How does a small protein hold on to a surface where acidic side chains and exposed backbone, both comfortable in water, lie among small hydrophobic patches? Every polar group it buries needs a new partner. That is the problem posed by this site on arsenate reductase from Aliicoccus persicus, approached here with a nanobody.

Target sequence: MVKIYGYKKCSTCMKAKKFLSENNKDVTFIDMVEDRLDKDTISDVIAQSGEDIDSFFNTRGKKFKELELKDKLPAMSDDEKLDVLASDGMLIKRPITVSRDAVVIGFNENTYRETFKL

Starting nanobody: QVQLVESGGGLVQAGGSLRLSCAASESTISSYVMGWFRQAPGPEREFVATINTSGSTAYYRNSVKGRFTISRDNAKNTVYLQMNNMKPEDTAVYYCAAHKPGPEGEVFAWEYWGQGTQVTVSS

Predicted starting complex, target first:
Amino acid sequence: MVKIYGYKKCSTCMKAKKFLSENNKDVTFIDMVEDRLDKDTISDVIAQSGEDIDSFFNTRGKKFKELELKDKLPAMSDDEKLDVLASDGMLIKRPITVSRDAVVIGFNENTYRETFKL
Amino acid sequence: QVQLVESGGGLVQAGGSLRLSCAASESTISSYVMGWFRQAPGPEREFVATINTSGSTAYYRNSVKGRFTISRDNAKNTVYLQMNNMKPEDTAVYYCAAHKPGPEGEVFAWEYWGQGTQVTVSS
């Protein structure tokens, strides 16, 4: 079973969902923009990846720029960063696809075939 | 190619401690994110703890926070999991795993896995 964290109005997110479903994966789609993720869920995804929390911020997004996070992030604790990510799903990169063995940011057909053994 | 071998598993009484080691060979682990995962009968394998390449930042599953500590010694090419105040629900096969960190938008797939070491916590 594979989970996709995304946004129903994001075309890339919906392409990822369609691609995995058409390749016979059991997919759960979670709209993290309409149905905000709690801090514990975000924390678990980041921890499962083993990657820096900064890698999960949508740095090219409008909300990221409006909050001036580029200059603020270096001074924030991880807990403060989690609070920010939990405040608005538009601040989180999308889609994020999670299985037991992988966390994948973005959508690419070749990447998905290799990672999820399609 | 990284080859990973776990050791230090065994039987421990509830409330006791064990220290797991993961020795790597064929390549150094200094450029890899390292992690410990566990598999009990029934449920899917779950992460336990992960640690960045330098060892400066570690993440833990909520149920083990404050009890378990992941650490690494890049000079010895080894990763450790210190498990304190152990509980029967910690009983599982523990796996060491590795992946290379990637640029933004890349896959964070746990690429290399050990064969596991059994940990049993008796009540």
């Amino acid at each position: 079973m594979v989970k996709i964290y995304g946004y129903k109005k994001c075309s890339t997110c919906m392409k990822a969902k369609k691609f995995l479903s058409e390749n016979n994966k059991d997919v759960t789609f979670i709209d993290m923009v309409e149905d905000r993720l709690d801090k514990d869920t975000i924390s678990d995804v980041i921890a499962q990846s083993g990657e820096d929390i900064d890698s999960f911020f949508n740095t090219r997004g409008k909300k990221f720029k409006e909050l001036e996070l580029k200059d603020k992030l270096p001074a924030m604790s991880d807990d403060e960063k989690l609070d920010v990510l939990a405040s608005d799903g538009m601040l989180i990169k999308r889609p994020i696809t999670v299985s037991r063995d992988a966390v994948v940011i973005g959508f690419n057909e070749n990447t998905y075939r290799e990672t999820f053994k399609l | 190619q990284v080859q990973l071998v776990e050791s230090g598993g065994g039987l421990v009484q509830a409330g006791g401690s064990l220290r797991l080691s993961c020795a790597a060979s064929e390549s150094t682990i200094s450029s890899y994110v390292m992690g410990w995962f566990r598999q009990a009968p029934g449920p899917e394998r779950e992460f336990v703890a992960t640690i960045n390449t330098s060892g400066s930042t570690a993440y833990y599953r909520n149920s083990v926070k404050g009890r378990f500590t992941i650490s690494r010694d890049n000079a010895k090419n080894t990763v450790y999991l210190q498990m304190n105040n152990m509980k029967p629900e910690d009983t599982a096969v523990y796996y060491c795993a590795a992946h290379k960190p990637g640029p933004e938008g890349e896959v964070f797939a746990w690429e290399y896995w050990g064969q596991g070491t059994q940990v049993t916590v008796s009540s």

Nothing here is measured in a lab: the structures and the effects of mutations are all computed. Numbering runs sequentially along each chain, not by an antibody scheme. Each design mutates the template, the best nanobody so far, and is compared with it.

At the start, the nanobody's CDR2 loop and framework meet the target helix around Ala47, while CDR3 follows the target strand from Ala102 to Ile105.

## Design 1

Should I expect Tyr59→Trp to leave binding intact, or change it?

Result: Leave it roughly intact, by prediction, so the template stays. In CDR2, tyrosine rests on target Ala47. Tryptophan also reaches target Ile46, Ile53 and Asp78, but touching more surface brings no clear benefit.

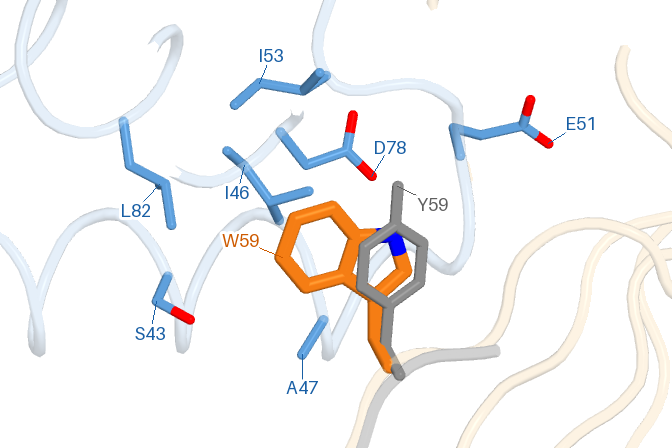
Tyr59→Trp near target Ile46, Ala47, Ile53 and Asp78, with the old side chain gray, the new one orange and target residues blue. The close-ups each come from a single predicted structure, whose polar contacts are dashed; only those that persist from model to model count as bonds in the text.

## Design 2

Does Gly105→Ile improve complementarity at the interface?

Result: No, predicted binding worsens. This CDR3 glycine only grazes the target's Ile105, and the mutant has no reliable docked position. A branched side chain may crowd the loop or prevent a bend that glycine allows.

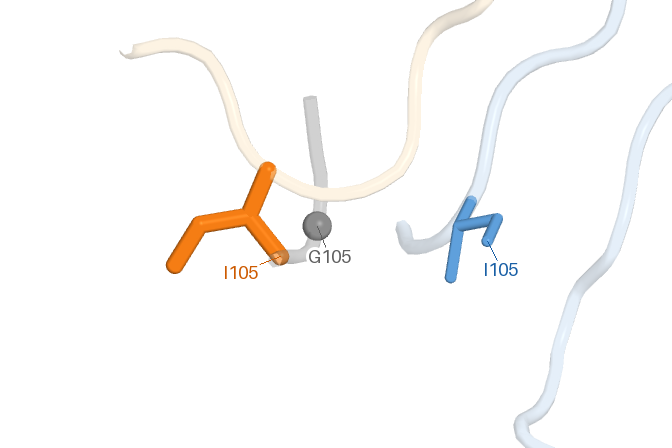
Gly105→Ile, overlaid on the template's pose, beside target Ile105.

## Design 3

Is the Trp110→Phe variant a stronger binder than the template?

Result: Yes, it is predicted to be stronger and becomes the template. This CDR3 position keeps its backbone hydrogen bond with target Asp101 but loses one to the backbone of target Gln48. Elsewhere, framework Asn62 gains hydrogen bonds to target Asp40 and Asp44, while nanobody Val33, His99 and Val107 lose contacts. The smaller ring may let the nanobody settle differently.

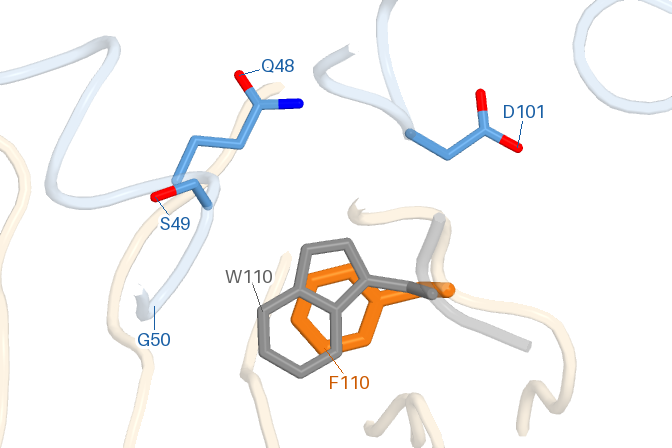
Trp110→Phe near target Gln48 and Asp101.

## Design 4

Should I expect Thr50→Val + Phe108→Ile + Ala109→Ser to change binding?

Result: Yes, much for the worse, with no convincing complex predicted. Valine lacks the hydroxyl with which CDR2's Thr50 can bond to the backbone of target Ala47. In CDR3, isoleucine replaces a ring lying against target Ser49, Glu51, Val103 and Ile105, whereas Ala109 makes little contact. No single mutation can be blamed.

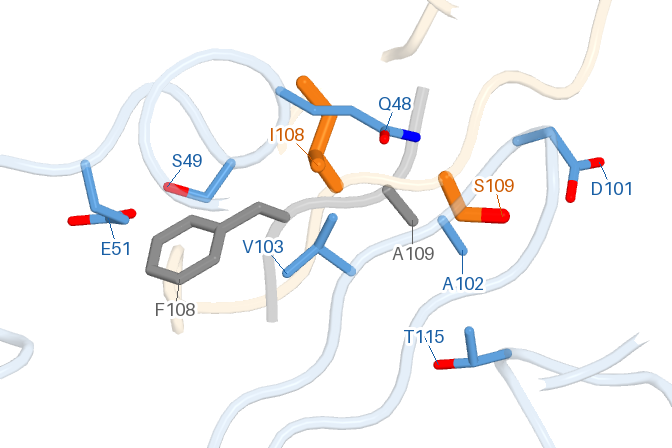
Phe108→Ile + Ala109→Ser near target Ser49, Glu51, Ala102 and Val103.

## Design 5

Does Phe110→Glu make for a better fit?

Result: No, predicted binding worsens sharply, and no dependable pose emerges. Phenylalanine's backbone bonds with target Asp101, so glutamate probably brings one negative charge too close to another.

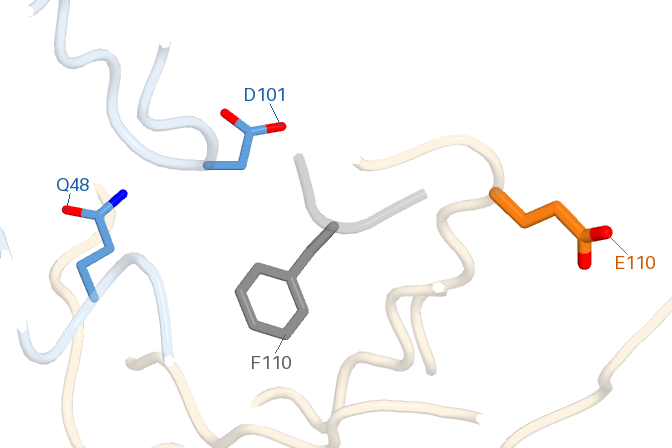
Phe110→Glu, overlaid on the template's pose, near target Gln48 and Asp101.

## Design 6

Does Glu106→Tyr give a stronger binder?

Result: Yes, the prediction is stronger, and Tyr106 joins the template. Both residues at this CDR3 position lean on target Ile105 and pair with its backbone. An uncharged ring may suit that hydrophobic neighbor better than a carboxylate, though the unchanged contacts do not settle it.

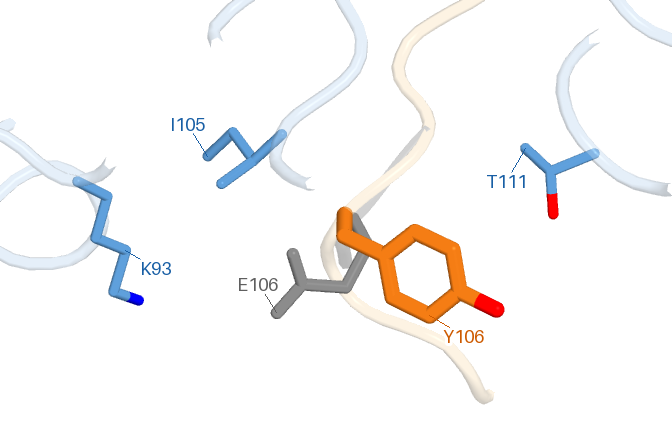
Glu106→Tyr near target Lys93, Ile105 and Thr111.

## Design 7

Should I expect the reversal Phe110→Trp to leave binding intact?

Result: No, it is modelled as much weaker. Tryptophan regains its bond to the backbone of target Gln48 and leans on target Asp101. Nanobody Val33 recovers contact with target Gly50, while nanobody Thr50 loses touch with Gln48. These exchanges do not readily explain so large a drop.

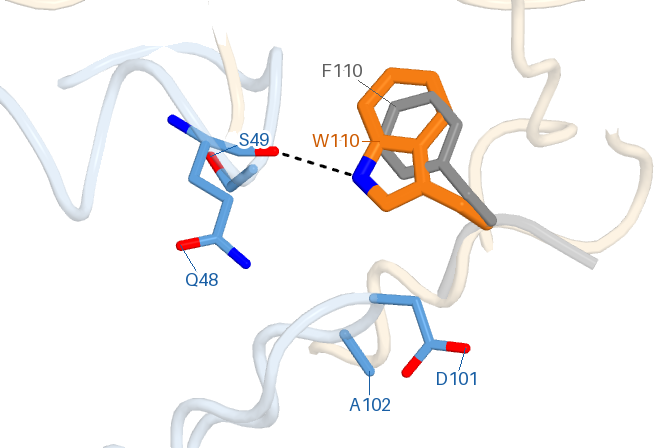
Phe110→Trp near target Gln48, Ser49 and Asp101.

## Design 8

Does Tyr106→Leu improve complementarity?

Result: No, computed binding worsens greatly. Leucine keeps both the packing and the backbone bond with target Ile105, so the contacts leave this loss unexplained.

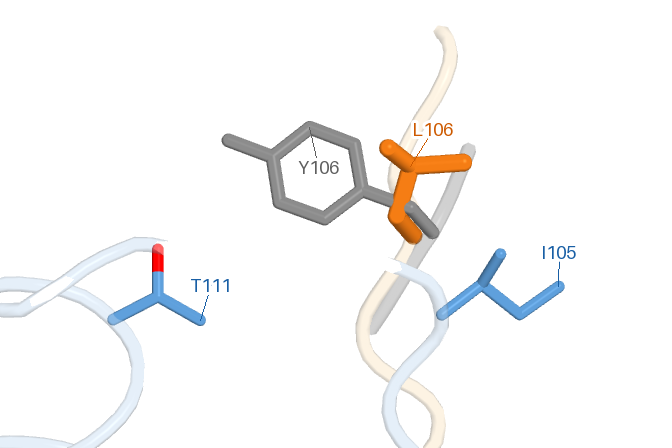
Tyr106→Leu beside target Ile105 and Thr111.

## Design 9

Is Thr50→Ile + Tyr59→His stronger than the template?

Result: No, it is predicted to be far weaker and finds no trustworthy pose. Isoleucine removes the hydroxyl beside target Ala47, and histidine shrinks the ring covering target Ala47 and Gly50. Either CDR2 change could contribute.

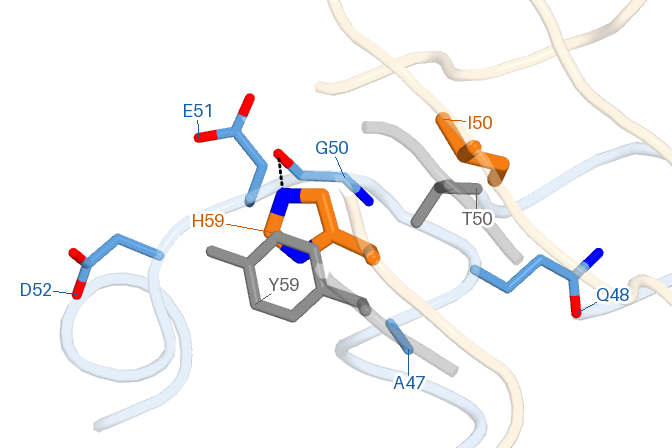
Thr50→Ile + Tyr59→His near target Ala47, Gln48 and Gly50.

## Design 10

Should I expect Phe108→Leu to preserve binding, or change it?

Result: Change it, much for the worse, with no well-defined complex predicted. Phenylalanine spans target Ser49, Glu51, Val103 and Ile105 while pairing with the Val103 backbone. Leucine is also hydrophobic, so the ring's size and flat shape probably matter.

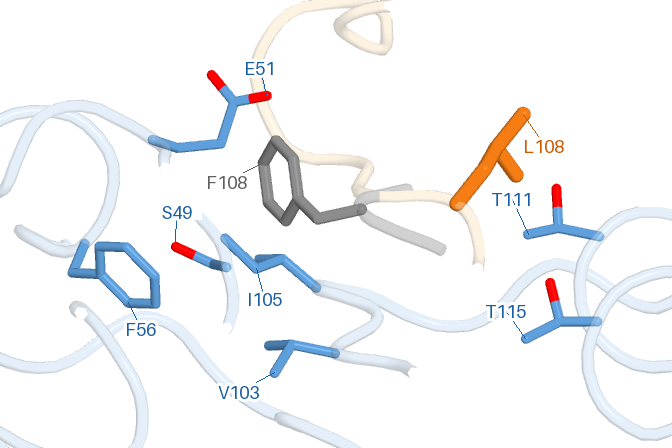
Phe108→Leu near target Ser49, Glu51, Val103 and Ile105.

## Design 11

Does Tyr59→His alone improve the fit?

Result: No, predicted binding worsens. Histidine still touches target Ala47 and Gly50, and even adds a hydrogen bond to the backbone of target Glu51. Since tryptophan is tolerated, a larger, less polar ring seems preferable. The milder loss suggests that Thr50→Ile adds to the damage in design 9.

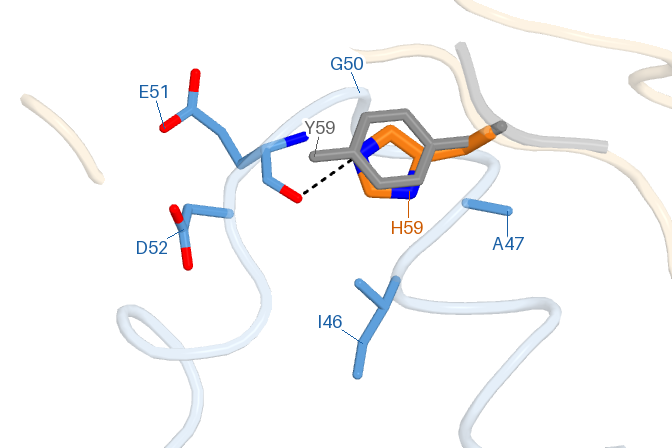
Tyr59→His near target Ala47, Gly50 and Glu51.

## Design 12

Is the Phe108→Ala + Phe110→Leu variant stronger?

Result: No, it is modelled as far weaker, and its placement is uncertain. CDR3 gives up the ring against target Val103 and Ile105 and the ring beside target Asp101. Design 10 suggests that losing the first could be enough.

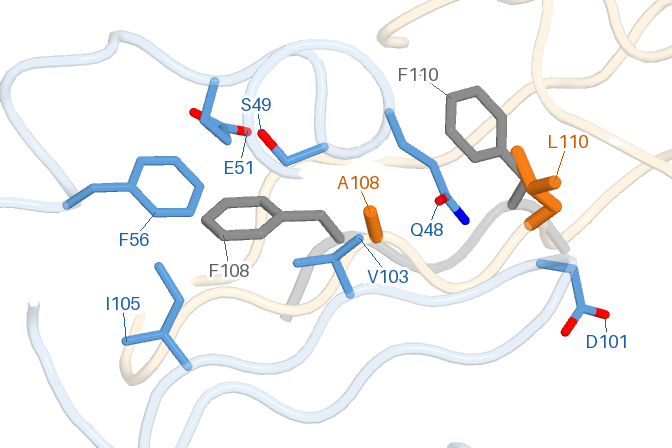
Phe108→Ala + Phe110→Leu near target Asp101, Val103 and Ile105.

## Design 13

Should I expect His99→Arg + Gly102→Ser to leave binding intact, or change it?

Result: Change it, much for the better by prediction, and both CDR3 mutations enter the template. His99 has no lasting contact, whereas arginine forms a salt bridge with target Glu51 and bonds to the backbone of target Ser49. Nanobody Ala109 also gains contact with target Ala102. Arginine is the likelier cause, since position 102 stays clear of the target, but serine could influence the loop's shape.

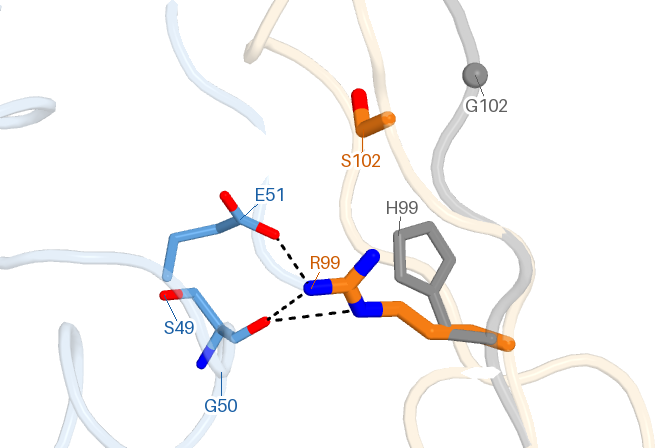
His99→Arg + Gly102→Ser near target Ser49, Gly50 and Glu51.

## Design 14

Does Thr50→Phe + Tyr106→Arg + Phe108→Ile improve complementarity?

Result: No, predicted binding falls steeply, leaving no credible pose. A bulky ring replaces the hydrogen-bonding threonine at target Ala47, a charge arrives beside target Ile105, and the ring over target Val103 disappears. Their effects cannot be separated.

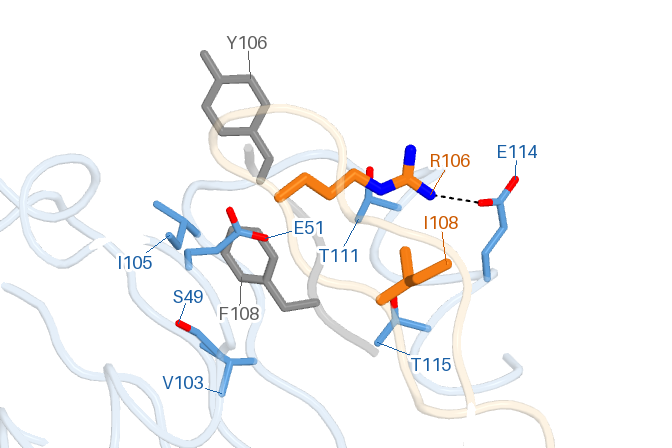
Tyr106→Arg + Phe108→Ile near target Glu51, Val103 and Ile105.

## Design 15

Does Tyr59→Glu + Phe108→Met + Phe110→Leu bind more strongly?

Result: No, it is computed to be far weaker. Methionine and leucine retain their predecessors' contacts. Glu59 keeps target Ala47 but loses Gly50 and Glu51 and sits near target Asp78, where repulsion may contribute. Nanobody Phe47, Thr50 and Ala109 also shed contacts.

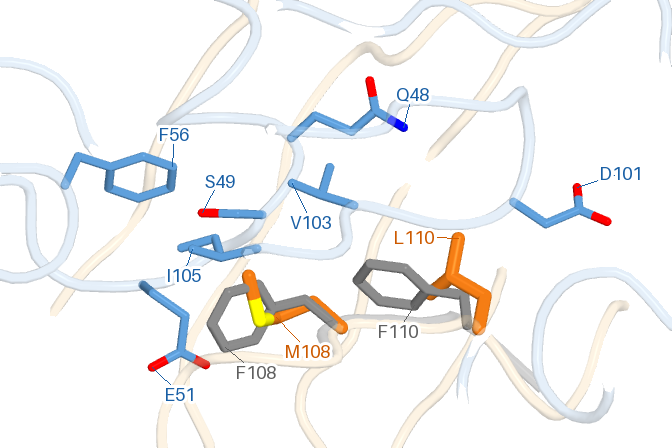
Phe108→Met + Phe110→Leu near target Glu51, Asp101, Val103 and Ile105.

## Design 16

Should I expect Thr57→Ser + Tyr106→Leu + Phe110→Trp to change binding?

Result: Yes, for the better in the prediction, and all three are carried forward. Position 57 in CDR2 makes no persistent contact before or after. Leu106 keeps its hold on target Ile105, Trp110 adds its bond to target Gln48 and packing on Asp101, and nanobody Ala109 leaves target Ala102.

Leu106 and Trp110 are each strongly unfavorable alone in the earlier template. Their pairing, Ser57, or the nanobody's newer Arg99 and Ser102 may account for the reversal, but the contacts do not say which.

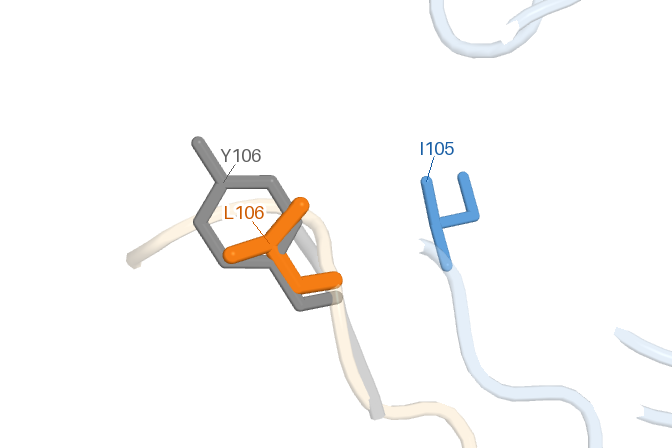
Tyr106→Leu beside target Ile105.

## Design 17

Does Arg99→Trp improve the fit?

Result: No, predicted binding worsens greatly. Tryptophan keeps the bond to the backbone of target Ser49 but loses the salt bridge and packing with target Glu51. Nanobody Thr50 and Tyr59 lose contacts too, while Val33, Asn62 and Phe108 gain some. This supports a role for positive charge here, although tryptophan's bulk may also interfere.

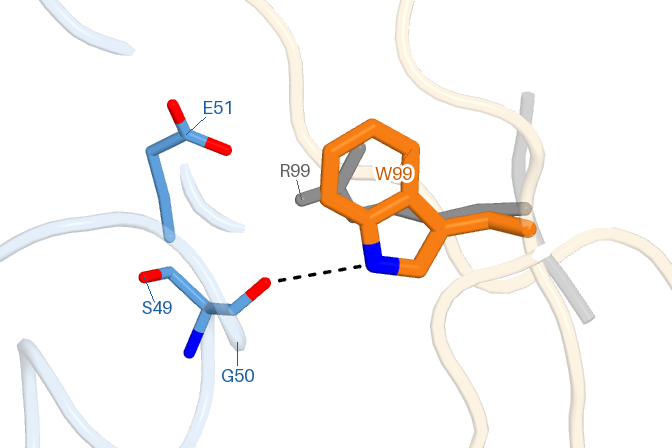
Arg99→Trp near target Ser49, Gly50 and Glu51.

## Design 18

Is Tyr59→Asp + Leu106→Phe + Phe108→Trp a stronger binder than the template?

Result: No, it is predicted to be far weaker. Phe106 keeps leucine's contacts, and Trp108 adds contact with target Phe56 and a hydrogen bond to target Glu51. However, Asp59 loses target Gly50 and Glu51, and nanobody Arg99 no longer packs against Glu51. Another acid on this acidic surface is a plausible liability, though untested alone.

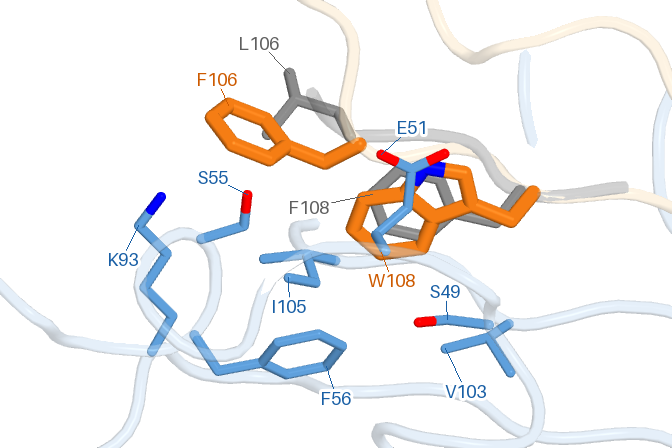
Leu106→Phe + Phe108→Trp near target Glu51, Phe56, Val103 and Ile105.

## What this target wants

Design 16 is the best overall, with a confidently modelled interface and far better predicted binding than the start. It differs from the start by Thr57→Ser + His99→Arg + Gly102→Ser + Glu106→Leu.

Final nanobody: QVQLVESGGGLVQAGGSLRLSCAASESTISSYVMGWFRQAPGPEREFVATINTSGSSAYYRNSVKGRFTISRDNAKNTVYLQMNNMKPEDTAVYYCAARKPSPEGLVFAWEYWGQGTQVTVSS

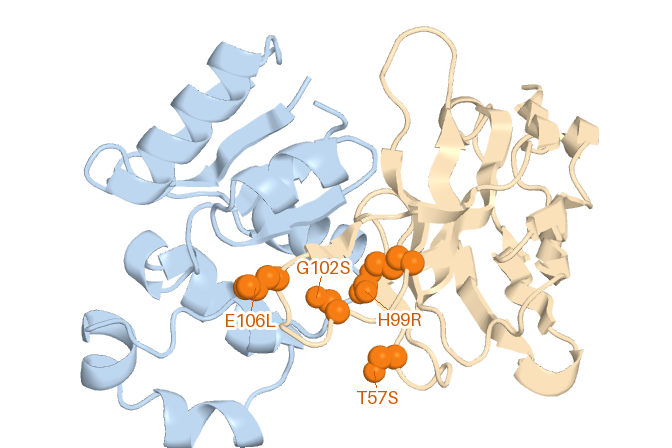
The whole final complex, with the target pale blue, the nanobody pale orange and side chains that differ from the start as orange spheres.

The predictions favor a CDR3 that hydrogen-bonds to the backbone of target Asp101, Val103 and Ile105 through nanobody positions 110, 108 and 106. They favor phenylalanine at 108, covering target Val103 and Ile105, and arginine at 99, facing target Glu51. Positions 106 and 110 suit large uncharged residues, but the choice depends on context: tyrosine with phenylalanine in one background, leucine with tryptophan in another.

Along the target helix, they favor a large aromatic ring at nanobody position 59 and keeping Thr50 bonded to the backbone of target Ala47, although Thr50 is never mutated alone. Framework Phe47 and Asn62 also meet that helix, and Arg45 pairs with target Asp101, all without being varied.

The predictions argue against glutamate at nanobody position 110, a bulky branched replacement for Gly105, losing the ring at 108 and, less directly, acids at 59. An added contact or hydrogen bond is no guarantee of better predicted binding.